Edits to an antibody Fv modelled against mouse CD28

The starting design was an antibody Fv, a pair of heavy and light variable domains, modelled on the Ig-like V-type domain of mouse CD28, a T-cell surface glycoprotein. It lay across a group of strands and an adjoining proline-rich loop.

Target sequence: LLVVDSNEVSLSCRYSYNLLAKEFRASLYKGVNSDVEVCVGNGNFTYQPQFRSNAEFNCDGDFDNETVTFRLWNLHVNHTDIYFCKIEFMYPPPYLDNERSNGTIIHIKE

Starting design: VH: QVQLVQSGSELKKPGASVKVSCKASGYTETKYYMHWVRQAPGQGLEWMGWISSFNGLPTYADDFKGRFVFSLDTSVSTAYLQISSLKAEDTAVYYCARGNLKNGGLDYWGQGTLVTVSS VL: DIVMTQSPLSLPVTPGEPASISCKSSQSLYYSQLDINYLAWYLQKPGQSPQLLIYWASNRASGVPDRFSGSGSGTDFTLKISRVEAEDVGVYYCKQFLYLEAFGQGTKLEIK

In silico complex, binder last:
Amino acid sequence: LLVVDSNEVSLSCRYSYNLLAKEFRASLYKGVNSDVEVCVGNGNFTYQPQFRSNAEFNCDGDFDNETVTFRLWNLHVNHTDIYFCKIEFMYPPPYLDNERSNGTIIHIKE
Amino acid sequence: QVQLVQSGSELKKPGASVKVSCKASGYTETKYYMHWVRQAPGQGLEWMGWISSFNGLPTYADDFKGRFVFSLDTSVSTAYLQISSLKAEDTAVYYCARGNLKNGGLDYWGQGTLVTVSS
Amino acid sequence: DIVMTQSPLSLPVTPGEPASISCKSSQSLYYSQLDINYLAWYLQKPGQSPQLLIYWASNRASGVPDRFSGSGSGTDFTLKISRVEAEDVGVYYCKQFLYLEAFGQGTKLEIK
């Protein structure tokens, strides 16, 4: 549970298979059915990862050691929900995706 | 089944450019890495790099950063290798090859394209 | 910066006899979290494109005869052919695919 007094929050997710990854994709989903993809980051060891919001709020992210951190801003109370992260490792083989995380409730106060 | 067909041989002069195509057919997967491999006459295989269909971005081996450009046109299932400012030492057979996402083996290879650079 | 060193570079073999090719990597290719060695073997027959023989050091690719076997871990790898046939002539390459990719210099197998 994260309780947010401002319009901004950071959510960190740990990944274990990324130690040698050259290409990967990090995603953030929301909802009980975890079907709404709200933020996507694509990474390549040649280029800085780039994040894109699919929601009406903004997102960015950063990769550090074995952690991806999603930064969300311009949040409103109606964005209170359960959030799940997922990481896909595309290279080196084999292609691997984690099951989504256990979920983190982000509660946005008025 | 899956087949990679490359464009025909090229005879070029130093300083020119060449674009080699590699067309895939019999393919149902949309996610792949296309590798390029060079073999100079009488020499071994040399990995040049790959281009990712996941994001369209290339990765080059150090010796191939610069004059070598990989690209994809997914609408026609074709990968391209462009070499600019050709030098005599670029004379080689250039192969495209596609990797298996599960095991990383290069399962499918094009027939190779001979590029000859001479004055 | 990974160097792949093969030996021997030339390997004349009498038909029906075994052959063995060594490949050494300047860095370990073993990834313990997945228990995978990122080493593959390829054969390029005369006038042909290369073909995959072995992936993950010891797994035969589809359609590869069982007389081909791979072994080794970390930095030292071996390809063995239990009984060489005339169709096995060509150049054999190891390739690492953990730190980008790199081929060994090749081993030319010939029938004597």

Numbering is sequential along each chain shown. Binder residues are marked heavy or light, and all others belong to the target. Every structure and binding outcome here came from computation, and nothing was measured.

Heavy Y33 and heavy S52 hydrogen-bonded to target E23, with the tyrosine also resting against M90 and Y91. Target Y91 met heavy W50 and formed a hydrogen bond with light E101. Along the proline-rich loop, light Y38 covered P92 and P93 and bonded to the P93 backbone, light L34 lay against P94 and L96, and heavy L101 paired its backbone with that of Y95. Heavy F54 contacted M90 and Y95, heavy L57 met Y47, light L100 met F45, and light Y31 and light L98 both touched L20.

1. The first candidate carried heavy G104H, and predicted affinity fell. The glycine had only grazed target P93, and the histidine variant could not be placed reliably. There may have been little room for a side chain beside the loop, or heavy CDR3 may have needed the backbone freedom of glycine. The starting design was kept.

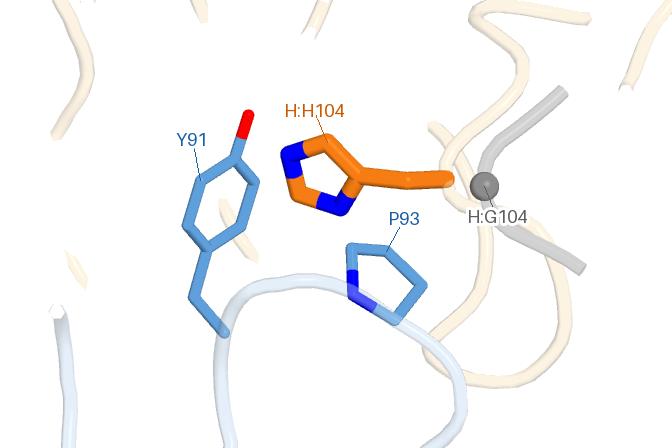
Heavy G104H near target Y91 and P93, with the old side chain in gray, the new one in orange and target residues in blue. These views use one predicted model apiece and draw its polar contacts as dashes; a bond that most other predictions lack is treated as absent in the text.

2. Heavy F54Y, heavy N55F, light Y31W and light L34E together left predicted affinity about the same. Heavy Y54 kept M90, exchanged Y95 for R25 and hydrogen-bonded to E88, which also gained a salt bridge from heavy K31. Heavy F55 lay against E23, N42 and G43, where the asparagine had made only faint contact. Light W31 still met L20, but light E34 gave up P94 and L96. Gains on the heavy chain may have offset that loss, and none of the edits was retained.

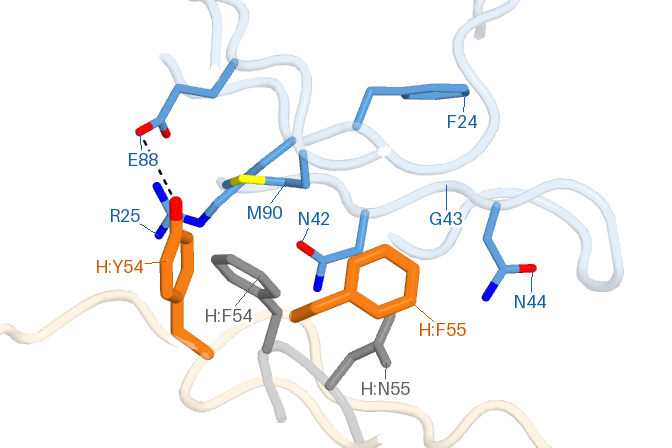
Heavy F54Y and heavy N55F with target residues including R25, N42, E88 and M90.

3. With light F97H, predicted affinity rose. The phenylalanine had brushed target Y91, P92 and P93, and the histidine made similarly faint contact with Y91 and P92, so the contacts did not explain the gain. A smaller, more polar ring may have fitted better among the binder's own loops. This candidate became the best design so far.

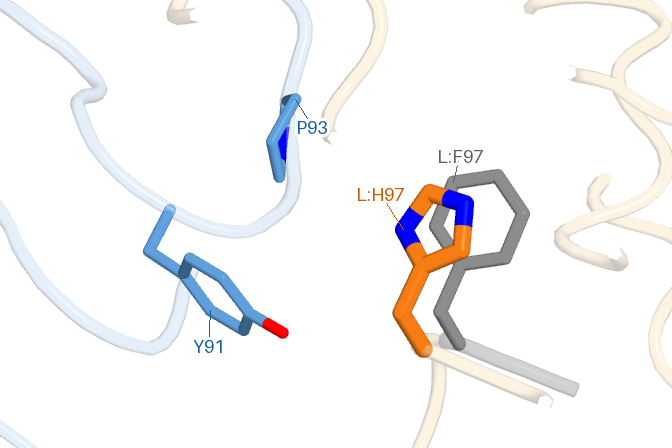
Light F97H beside target Y91 and P93.

4. Predicted affinity held steady after heavy L101H. The backbone hydrogen bond to target Y95 survived, and both the histidine and heavy K31 gained contact with that tyrosine. Meanwhile, heavy W50 and light L100 came away from F45, perhaps cancelling the benefit. The leucine stayed.

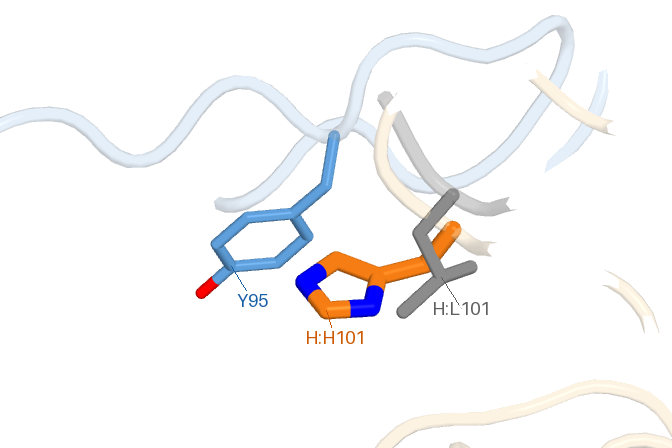
Heavy L101H next to target Y95.

5. Heavy S52Q lowered predicted affinity. Glutamine hydrogen-bonded to target E23 as serine had, but heavy N55 lost its own bond to E23, and heavy W50 and light L100 lost F45. Among these neighbours, the longer side chain seemed to disturb existing contacts without finding a new partner. The edit was dropped.

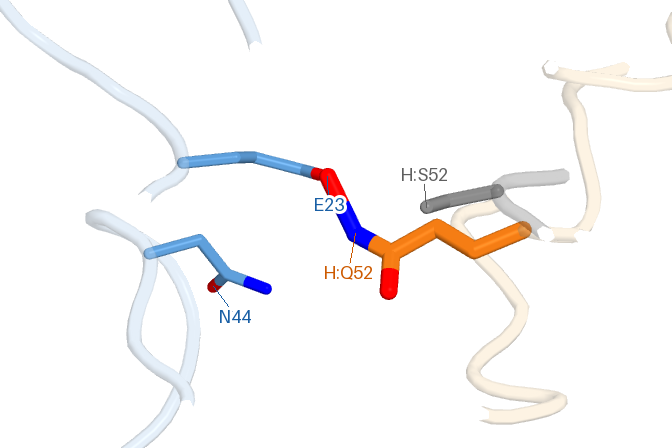
Heavy S52Q with target E23 and N44.

6. The next edit was light L34A, for which predicted affinity fell. Leucine had rested against target P94 and L96, whereas alanine made no lasting contact. A methyl group was probably too short to cover this nonpolar patch, which glutamate had also failed to engage in candidate 2. Leucine was retained.

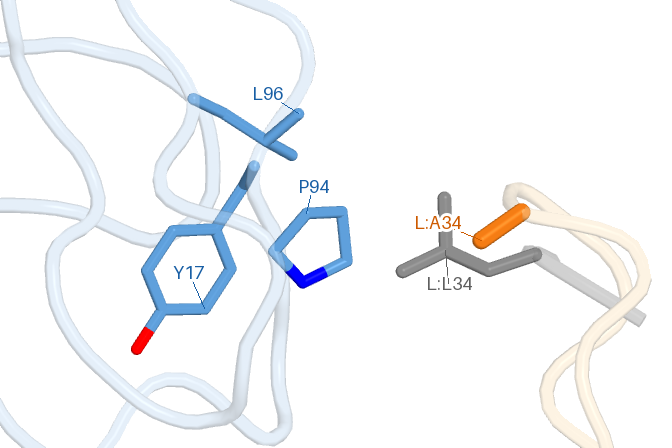
Light L34A near target Y17, P94 and L96.

7. Heavy P58F brought a fall in predicted affinity. Proline had skimmed target T46 and Y47, and the phenylalanine found no stable partner. Adjacent heavy L57 moved from Y47 to E23, suggesting that the rigid proline had helped to orient this stretch of heavy CDR2. The candidate was set aside.

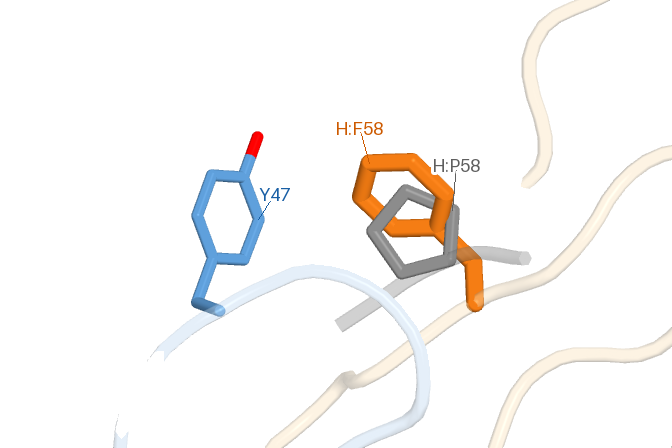
Heavy P58F beside target Y47.

8. When heavy L101F was introduced, predicted affinity fell. Leucine had made a backbone hydrogen bond to target Y95, but the variant gave no dependable model of the complex. Because histidine had been tolerated here, a ring as such was unlikely to be the problem, although the larger, nonpolar phenyl ring may have fitted poorly. The edit was not kept.

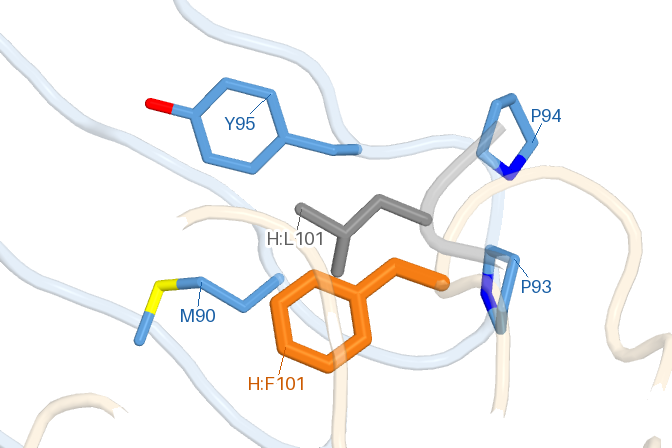
Heavy L101F, laid onto the earlier design's pose, with target M90, P93, P94 and Y95.

9. Predicted affinity declined with heavy N55M. In the best design so far, the asparagine hydrogen-bonded to target E23 and touched N42. Methionine lay against E23 and G43 without that bond, and heavy S52 lost its bond to E23 too. The carboxylate thus appeared to lose polar partners with too little in return, and the asparagine remained.

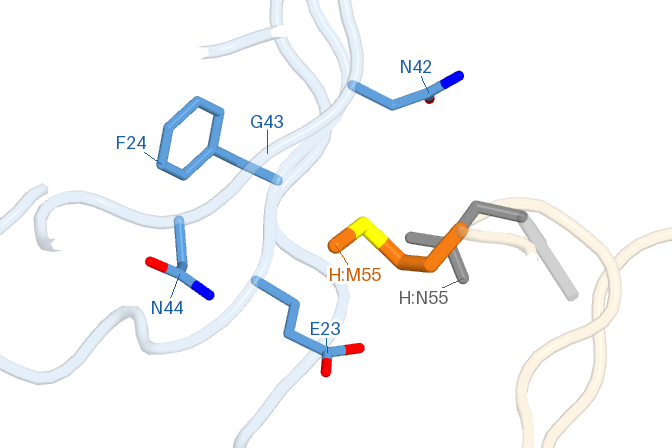
Heavy N55M among target E23, F24, N42, G43 and N44.

10. This candidate combined heavy N55S, heavy N103E, light Y31F and light Y38V, and its predicted affinity fell. Heavy S55 preserved the bond to E23 but not the N42 contact, heavy E103 lost a marginal contact with P93, and light F31 shifted from L20 to N18. Light V38 gave up the tyrosine's hold on P92 and P93, including the hydrogen bond. Light Y99 picked up L20, while heavy W50 and light L100 left F45. Removing the ring from the prolines was a plausible cause, but it was not tested alone. All four edits were discarded.

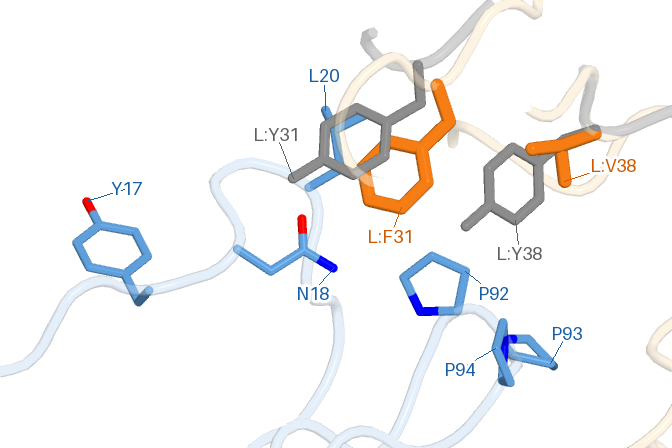
Light Y31F and light Y38V with target residues including N18, L20, P92 and P93.

11. Heavy L101G, heavy G104N, light L34F and light L100N were made together, and predicted affinity fell sharply. The original residues had contacted target F45, Y91 and the stretch from P93 to L96. The variant's placement was too uncertain to show what replaced those contacts. Adding one glycine and removing another may have reshaped heavy CDR3, but no single edit could be blamed, and none was carried forward.

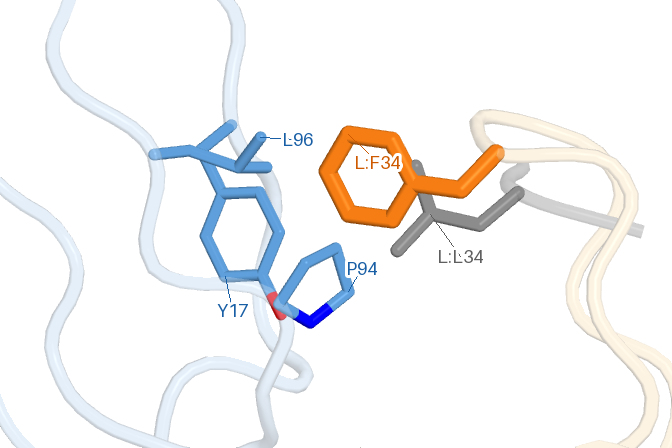
Light L34F near target Y17, P94 and L96.

12. The combination of heavy F54W, heavy N55F, heavy G99Q and light Y99F raised predicted affinity. Heavy W54 kept M90 but left Y95, and heavy F55 lay against E23 and N42 in place of the asparagine's hydrogen bond. Heavy Q99 reached P93, which glycine had not, while light F99 stayed clear of the target like its predecessor. Heavy W50 moved from F45 to E23, and light Y38 lost its hold on P93. Broader packing by larger side chains may have outweighed the lost bonds, though the credit could not be divided. With all four edits, this became the best design so far.

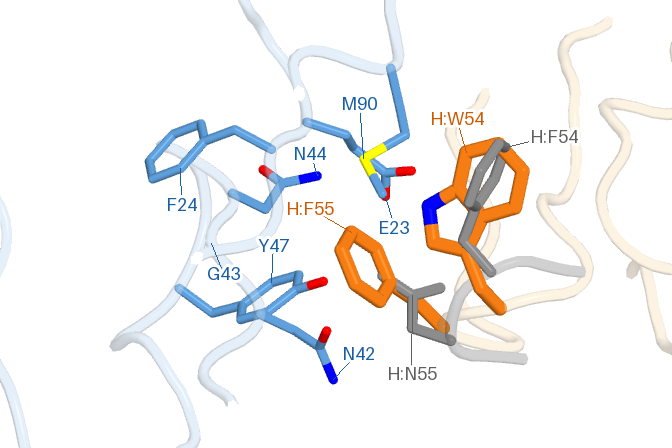
Heavy N55F and heavy F54W with target residues including E23, N42, Y47 and M90.

13. Heavy S52Q was tried again on this new background, and predicted affinity rose sharply. Where serine had bonded only to target E23, glutamine bridged E23 and N42. Heavy K31 gained a salt bridge to E88 and contact with R25, despite the like charge of the arginine. Heavy W50 left E23, and heavy Q99 drew back from P93. The contrast with candidate 5 showed that the effect depended on the intervening edits. One reading was that, with phenylalanine at heavy 55, glutamine no longer competed with an asparagine for E23. The candidate became the best design so far.

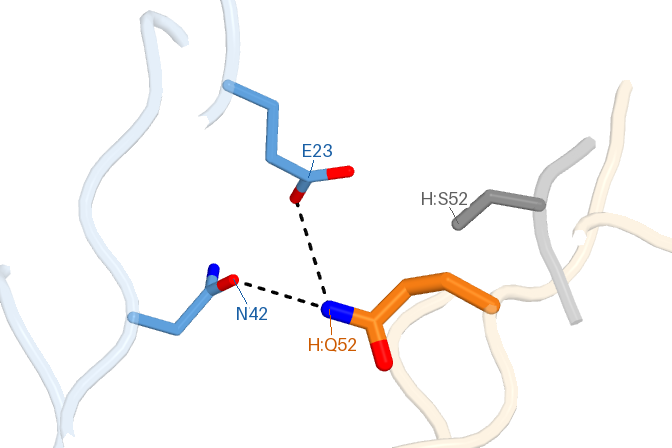
Heavy S52Q with target E23 and N42.

14. Light L98V made little difference to predicted affinity. Leucine had touched target L20, whereas valine touched P92 and formed a backbone hydrogen bond to K22. The exchange appeared roughly even, and leucine was kept.

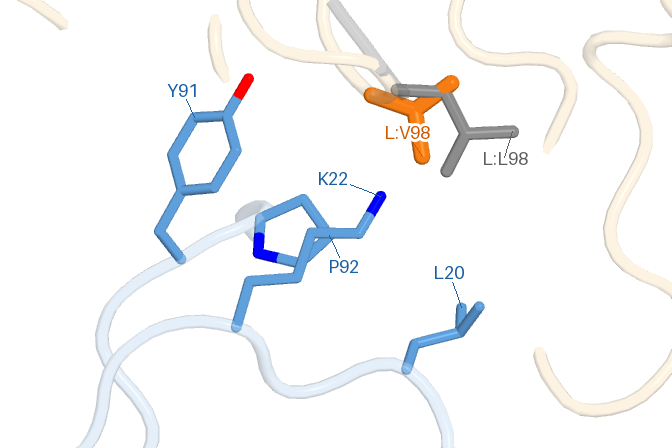
Light L98V among target L20, K22, Y91 and P92.

15. With heavy Y33T, heavy F55L, heavy K102D and light I36Y, predicted affinity fell steeply. Heavy Y33 had linked target E23, M90 and Y91, and heavy F55 had by then spread across V40 to N42 and Q50 to R52. Light I36 had rested on P94, which heavy K102 only grazed. No reliable arrangement emerged for the variant. Removing two well-engaged aromatic rings was a likely cause, although the charge reversal or the bulkier light-chain residue could have contributed. The edits were rejected.

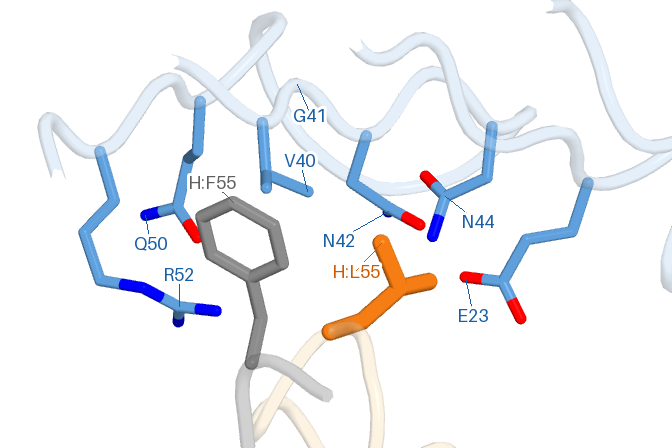
Heavy F55L, laid onto the earlier design's pose, with target residues including V40, N42, Q50 and R52.

16. Heavy T59P alone produced a large fall in predicted affinity. Neither residue held a consistent contact with the target, and the only loss was between heavy W54 and E23, which hardly accounted for so large a change. Proline restricts the backbone and lacks an amide hydrogen, so it may have distorted the support for heavy CDR2. Threonine was retained.

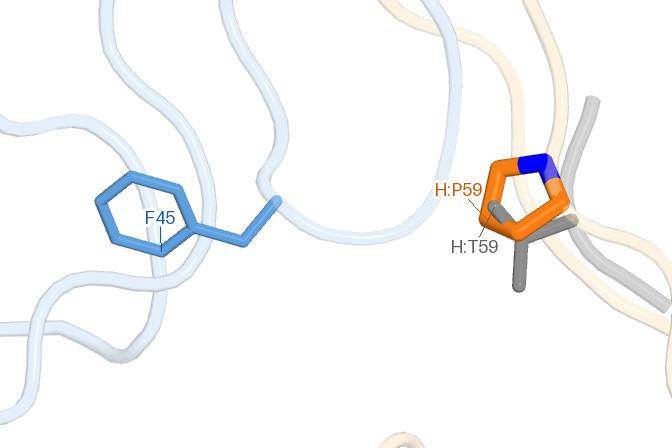
Heavy T59P with target F45.

17. Heavy Q52M, heavy L57A, heavy Q99Y and light Y38W were combined, and predicted affinity fell markedly. Heavy M52 still touched E23 and N42 but lacked glutamine's hydrogen bonds, and heavy A57 no longer reached Y47 or Q50. Heavy P58 lost its backbone bond to Y47, heavy Y33 left Y91, and heavy W54 left E23. Light W38 kept P92 and the P93 backbone bond but lost L20. Closer contact from heavy Y99 to Y91 and P93, and from light H97 to P93, did not compensate. The losses around heavy CDR2 probably mattered, though no edit was isolated, and none was adopted.

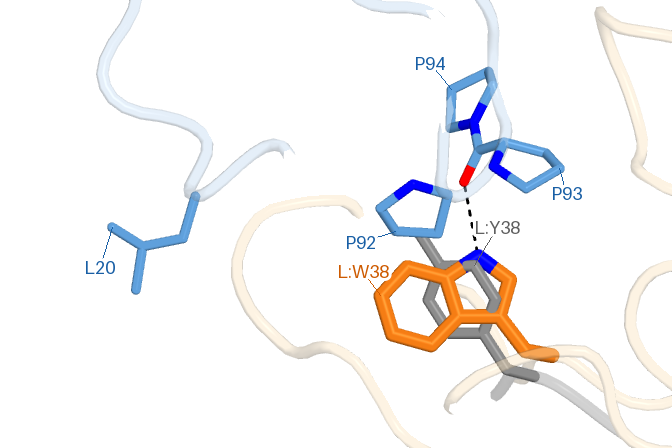
Light Y38W beside target L20, P92, P93 and P94.

The best design overall was candidate 13, which carried heavy S52Q, heavy F54W, heavy N55F, heavy G99Q, light F97H and light Y99F. Its predicted affinity was far above that of the starting design, and its interface was modelled with confidence.

Final design: VH: QVQLVQSGSELKKPGASVKVSCKASGYTETKYYMHWVRQAPGQGLEWMGWIQSWFGLPTYADDFKGRFVFSLDTSVSTAYLQISSLKAEDTAVYYCARQNLKNGGLDYWGQGTLVTVSS VL: DIVMTQSPLSLPVTPGEPASISCKSSQSLYYSQLDINYLAWYLQKPGQSPQLLIYWASNRASGVPDRFSGSGSGTDFTLKISRVEAEDVGVYYCKQHLFLEAFGQGTKLEIK

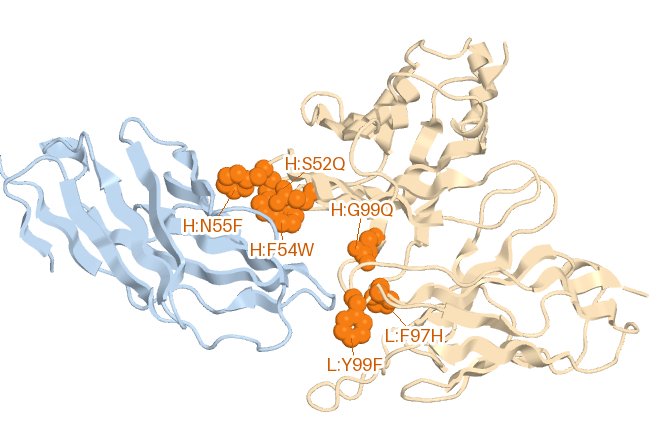
The whole final complex, with the target in pale blue, the binder in pale orange and side chains that differ from the start as orange spheres.

On the target's strands, the predictions favored hydrogen-bond donors surrounded by aromatic side chains. Heavy Y33 and heavy Q52 served target E23, and the glutamine also reached N42, though it helped only in the background that included heavy W54 and heavy F55. That tryptophan covered E23, R25 and M90 and bonded to N42 and, through its backbone, R52. The phenylalanine spanned the strands around N42 and F51, heavy L57 supplied nonpolar contact with Y47, and heavy K31 offered a positive charge to E88.

Along the proline-rich loop, the favored design placed light Y38, light L34, light I36 and light W56 against the prolines, with backbone hydrogen bonds at target P93 and Y95. Heavy W50 and light E101 engaged Y91, and histidine was preferred to phenylalanine at light 97. Leucine and histidine served about equally at heavy 101, as did leucine and valine at light 98. The predictions argued against alanine at light 34, phenylalanine at heavy 101 or heavy 58, a large side chain at heavy 104, and taking hydrogen bonds from E23 without compensation. They strongly disfavored proline at heavy 59, even though that position lay off the contact surface.